# A nanobody against a death-on-curing family toxin

The target is a death-on-curing family toxin from a type II toxin-antitoxin system of Coriobacteriia, possibly one domain of the full protein. The site spans several helices and neighbouring loops, mixing charged and nonpolar side chains.

Target sequence: MIRPIEPLDKETILEIHRRKIAHFGGLDGVRDEGLLEAALAQPWQGFGGTELYPSIEEKAARLGYEVISQHPFADGNKRTGAAVIGVLLRAHGYRFKPRTEEFYDMVYGIADGSKSYDDLVSFVRANALR

Starting nanobody sequence: QVQLQESGGGLVQPGGSLRLSCAASGRTSSIIAMSWFRQAPGKEREFVAVAIGSRGSTFYADSVQGRFTVSRDDAKNTVYLQMNSLKPEDTAVYYCAIIRDYDGFDSDDYWGQGTQVTVSS

In silico complex, binder last:
Amino acid sequence: MIRPIEPLDKETILEIHRRKIAHFGGLDGVRDEGLLEAALAQPWQGFGGTELYPSIEEKAARLGYEVISQHPFADGNKRTGAAVIGVLLRAHGYRFKPRTEEFYDMVYGIADGSKSYDDLVSFVRANALR
Amino acid sequence: QVQLQESGGGLVQPGGSLRLSCAASGRTSSIIAMSWFRQAPGKEREFVAVAIGSRGSTFYADSVQGRFTVSRDDAKNTVYLQMNSLKPEDTAVYYCAIIRDYDGFDSDDYWGQGTQVTVSS
Repeated sequence: MIRPIEPLDKETILEIHRRKIAHFGGLDGVRDEGLLEAALAQPWQGFGGTELYPSIEEKAARLGYEVISQHPFADGNKRTGAAVIGVLLRAHGYRFKPRTEEFYDMVYGIADGSKSYDDLVSFVRANALR
Repeated sequence: QVQLQESGGGLVQPGGSLRLSCAASGRTSSIIAMSWFRQAPGKEREFVAVAIGSRGSTFYADSVQGRFTVSRDDAKNTVYLQMNSLKPEDTAVYYCAIIRDYDGFDSDDYWGQGTQVTVSS
């Protein structure tokens, strides 16, 4: 049984982001600290002791979605969002090997509003195999 | 092209301790996470612990929380698993895994050969 991951701490996502900026360029830094904190907390939200996102697939999708759609960083939000999805899933033993073009299209669709969180969670479930 | 070398497994009595090590060599610059998994005979491989980032988040399976500690030495590309208060149900082959991430869209993972841990009276 795979235990749901605790919230990814802020320093870890900052490290992932710095690596994207160092490798691909763009403005370093956090654009909105409040949005970053909210994105990190969202996957573990719940009501009355019931989690809104009980599976790792849902948590990974929610975190990635918030980073891509809310733009907490100055640049690199798409790459950082994609990276946190893949890292969370693979670190928990899933084989997450979507076709690169399909993953790219999903992430860009979230950024431009044409793809929803539900689209993303369906994509993750179709591509995250044990 | 990453090679993983686990060590530190063995036979131990219930209540005892072991420390596993896993050193990565080769193309290590993209490593973002280092994990431990285990597989008992006749069971599916299960998550044990992960260290994400060089000094970042650590997470544990419920069955090992409070007994096991994962840590990493990023300079040595090595992850450790300190296992305390071992129980017979901890008997398994323990695998090290690493996650490399390049651009967020294309990433890969590598797995070690495993090291046997046996907890028996």

Numbering runs sequentially along each chain, with no antibody scheme. All structures and effects on binding are inferred by computation, not measured. Each round alters the incumbent, the best design so far, and is compared with it.

## The base of CDR3 and the CDR1 loop

With D109W, the binder is predicted to grip the target far worse. In CDR3, D109 forms a salt bridge with target R90. Tryptophan still lies against that arginine but cannot pair with its charge, which probably explains the loss.

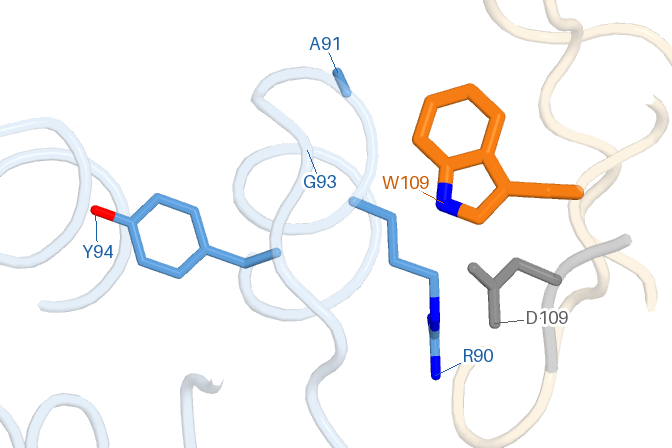
D109W near target R90, A91, G93 and Y94, with the old side chain gray, the new one orange and target residues blue. Throughout, dashed lines are the polar contacts of just the one model drawn; the discussion ignores those that don't recur across predictions.

I'd call I31A neutral for predicted binding. This CDR1 residue hydrogen-bonds to target R19 through its backbone, which alanine does too, so the larger side chain seems dispensable. A tie leaves the incumbent in place.

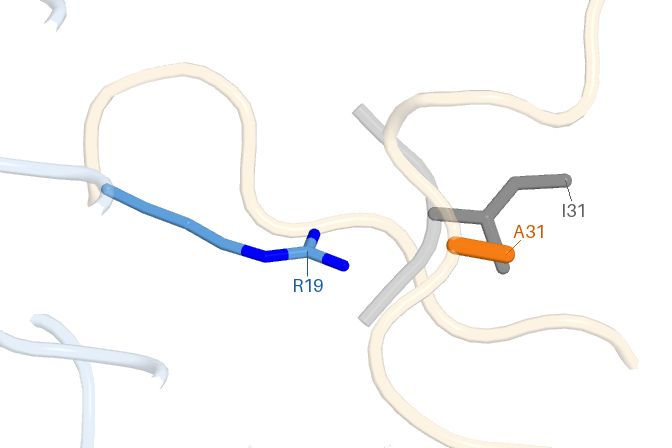
I31A beside target R19.

## CDR2 and the neighbouring loops

Introduced into CDR2, R55F is a neutral change for modelled binding. Arginine only grazes target E15, and phenylalanine only grazes target D9 and E15. The position appears too peripheral for this swap to matter.

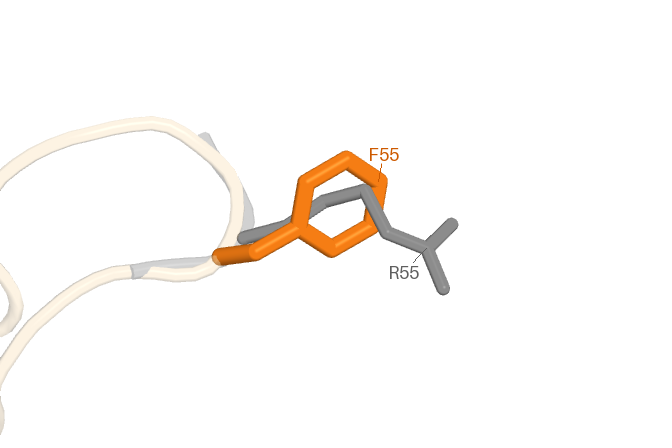
R55F, with no target residue close enough to draw.

Adding S35T/D101G is expected to make binding weaker. Binder position 35, in CDR1, just brushes target A91 with either side chain. In CDR3, D101 gives up its salt bridge with target K20 for a backbone hydrogen bond. The lost charge pair is the likelier cause, though this round cannot separate the changes.

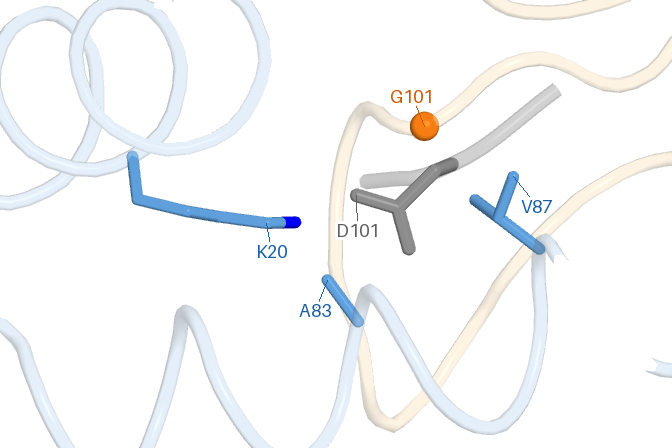
D101G near target K20, A83 and V87.

Given F59H, the variant is expected to roughly equal the incumbent. In CDR2, F59 rests along the target stretch from I5 to L8. Histidine keeps E6 and reaches target H92, so a smaller, more polar ring seems an adequate substitute.

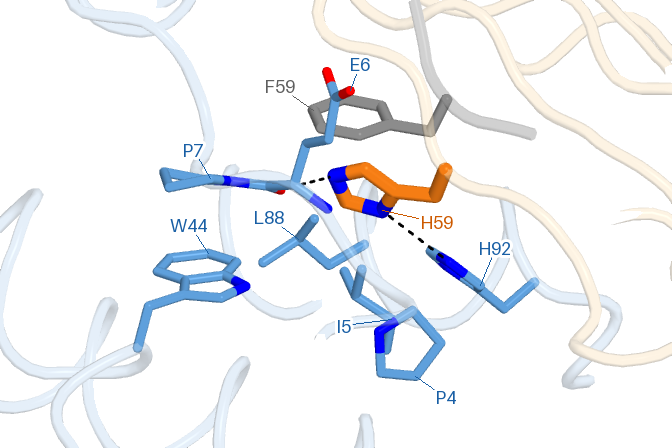
F59H near target I5, E6, P7 and H92.

With G53D/F59R, the predicted grip is far worse. Binder G53 sits at the edge of contact with target T12 and E15, but the variant cannot be placed reliably, so its contacts are unknown. Aspartate might crowd or repel E15, or arginine might suit the ring's resting place poorly. The starting design remains the incumbent.

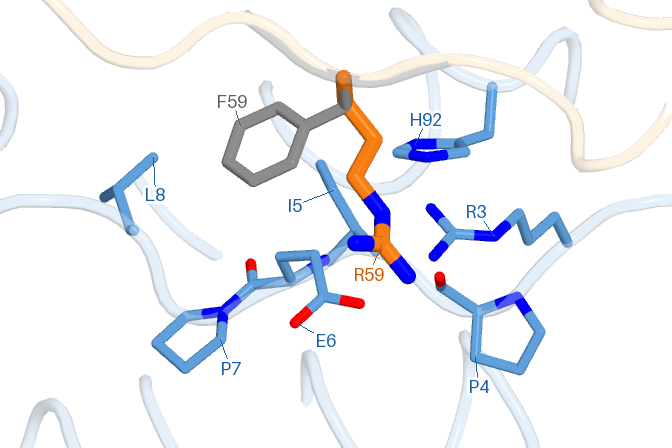
F59R near target R3 through L8 and H92, with the variant laid onto the earlier design's pose.

## The tip of CDR3 and the CDR2 edge

I'd call D103G/G104P a winner for predicted binding, and it becomes the incumbent. Previously, binder D103 leans on target F24 while G104 makes only glancing contacts. Now the pose shifts: both new residues hydrogen-bond to target K20 through their backbones, and P104 nestles against target F24 and R79. A flexible glycine beside a rigid proline may help the loop turn into place, though neither is tested alone here.

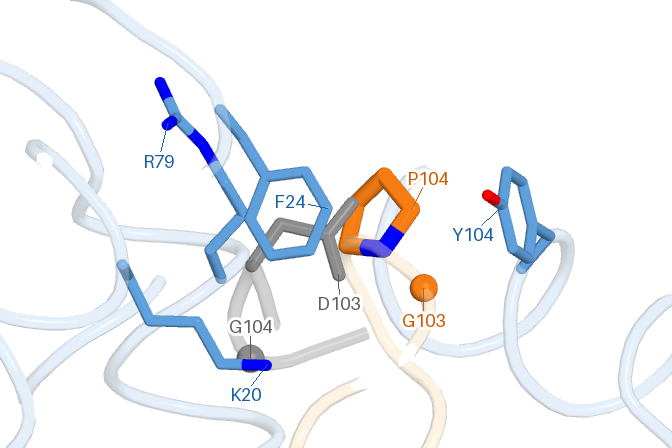
D103G/G104P near target K20, F24, R79 and Y104, with the old binder laid onto the new pose.

Introduced into CDR2, S54Y/F59L is a large setback for modelled binding. S54 hydrogen-bonds to target E15 through both backbone and side chain; tyrosine keeps the backbone bond and otherwise just lies against E15. Leucine loses the hold that F59 has on target L8 and A91. Either loss could be responsible.

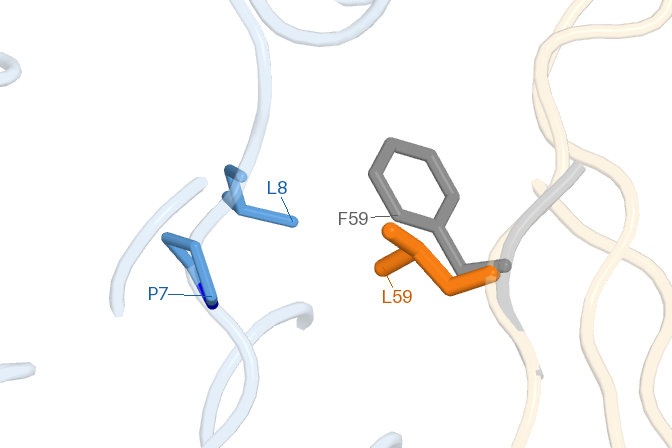
F59L near target P7 and L8, with the old binder laid onto the new pose.

Adding P104A should make predicted binding weaker. Alanine still touches target F24 and R79, but the backbone hydrogen bond to target K20 disappears. This isolates a contribution from the binder's proline, plausibly in holding the backbone in a bonding position.

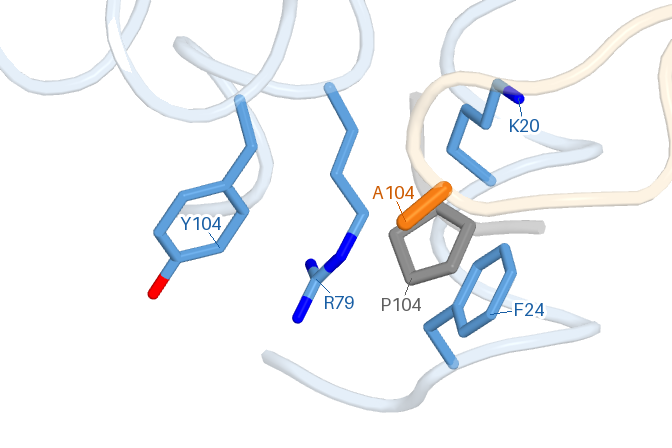
P104A near target K20, F24, R79 and Y104.

Given D101T, the variant is expected to fall far short of the incumbent. Threonine stays against target K20 but cannot form the aspartate's salt bridge. Both replacements tried at binder position 101 remove the charge, and both variants suffer, suggesting that contact alone is insufficient.

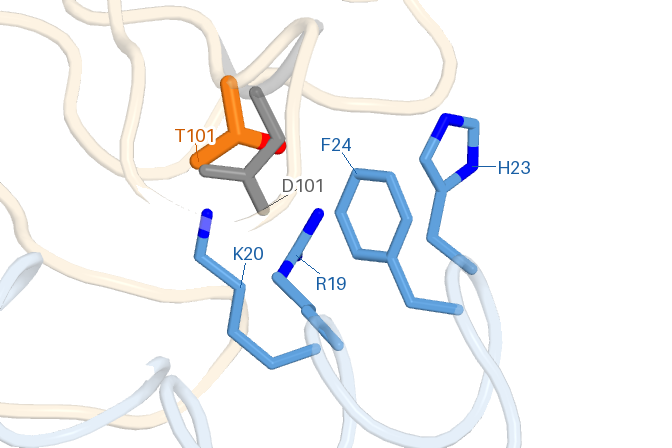
D101T near target R19, K20, H23 and F24.

## CDR3 and CDR1 against the target's helices

With S107F, the binder is predicted to grip the target better, and this variant becomes the incumbent. In the preceding pose, binder S107 scarcely reaches target F96. Phenylalanine instead settles against target K20, A83 and V87. The gain probably comes from covering nonpolar surface, including the hydrocarbon part of the lysine.

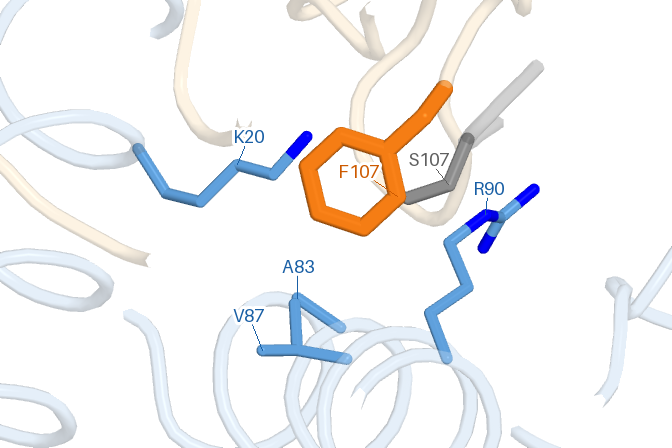
S107F near target K20, A83, V87 and R90.

I'd call I32D/F59Y a loser for predicted binding, by a wide margin. In CDR1, position 32 trades nonpolar contact with target R19 for a salt bridge with target K20. In CDR2, Y59 hydrogen-bonds to the backbone of target P7 and touches A91 and H92, but leaves E6 and L8. Meanwhile, binder I31 and P104 lose their backbone bonds to target R19 and K20. New polar contacts may not repay the ones they displace, though the blame cannot be divided.

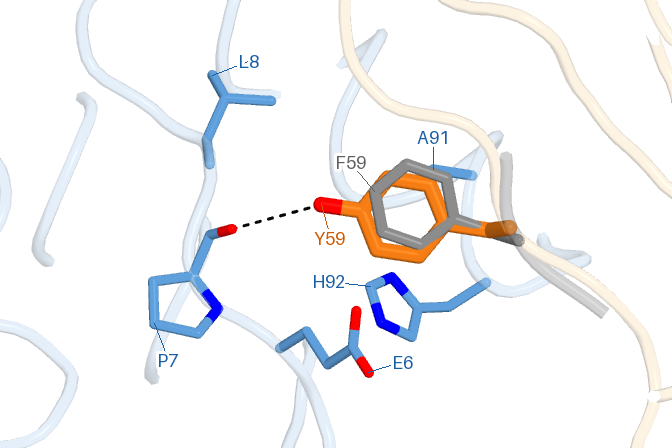
F59Y near target E6, P7, L8, A91 and H92.

Introduced into CDR3, Y102K is a major setback for modelled binding. Tyrosine only skims target F24, and lysine finds no stable partner, so direct contacts do not explain the drop. The ring may support the loop's shape, or added positive charge may be unwelcome near this basic surface.

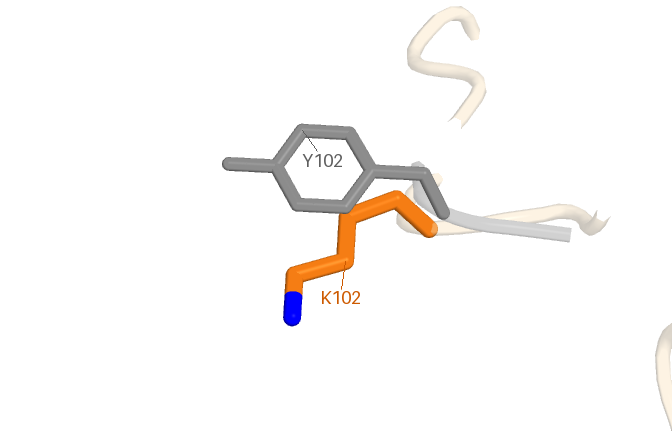
Y102K, with no target residue close enough to draw.

## CDR3 around target R90

Adding D109T is expected to make binding much weaker. In this incumbent, binder D109 forms salt bridges with target R90 and K97, whereas threonine hardly reaches R90. Since bulky tryptophan and small threonine both fare badly, the missing negative charge is the simplest explanation.

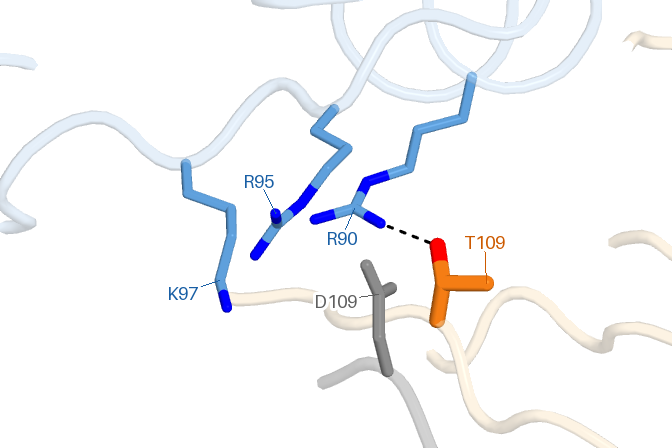
D109T near target R90, R95 and K97.

Given I99T, the variant is expected to surpass the incumbent, and it takes over. Both side chains rest against target R90, so the visible differences lie elsewhere in CDR3: binder Y102 meets target K97, D106 meets target F103, and D108 forms a salt bridge with K97. Binder R72 also no longer sits close to the like-charged target R19. The smaller, more polar threonine may let the loop settle differently.

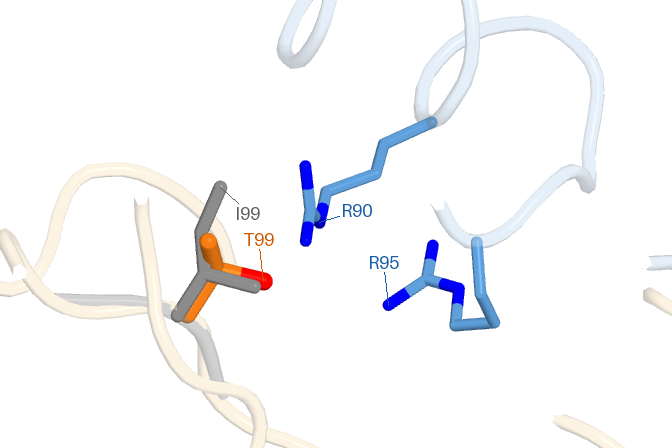
I99T near target R90 and R95.

## The whole interface

The best design carries I99T/D103G/G104P/S107F, all in CDR3. It is predicted to bind far better than the start, with a confidently modelled interface.

Final nanobody sequence: QVQLQESGGGLVQPGGSLRLSCAASGRTSSIIAMSWFRQAPGKEREFVAVAIGSRGSTFYADSVQGRFTVSRDDAKNTVYLQMNSLKPEDTAVYYCAITRDYGPFDFDDYWGQGTQVTVSS

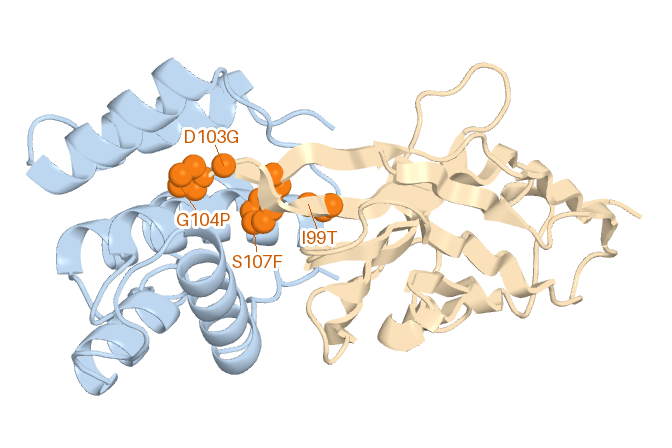
The final complex, with the target pale blue, the binder pale orange and the side chains that differ from the start as orange spheres.

The predictions favor a CDR3 that answers the target's positive charges, with aspartates at binder positions 101 and 109 facing target K20 and R90. They also favor a glycine-proline turn at 103 and 104, phenylalanine at 107 over target A83 and V87, and threonine at 99. Binder F105 lies among target R79, A82, F103, Y104 and V107, though it is never varied.

Outside CDR3, the modelled interface uses CDR1 backbone bonds to target R19, serines at 54 and 57 bonding to target E15, D9 and T12, and a ring at 59, where phenylalanine and histidine do about equally well. Binder positions 31 and 55 tolerate the swaps tried. The predictions argue against removing the charge at 101 or 109, replacing P104 with alanine, or putting lysine at 102. They also disfavor G53D/F59R, S54Y/F59L and I32D/F59Y, each only as a pair.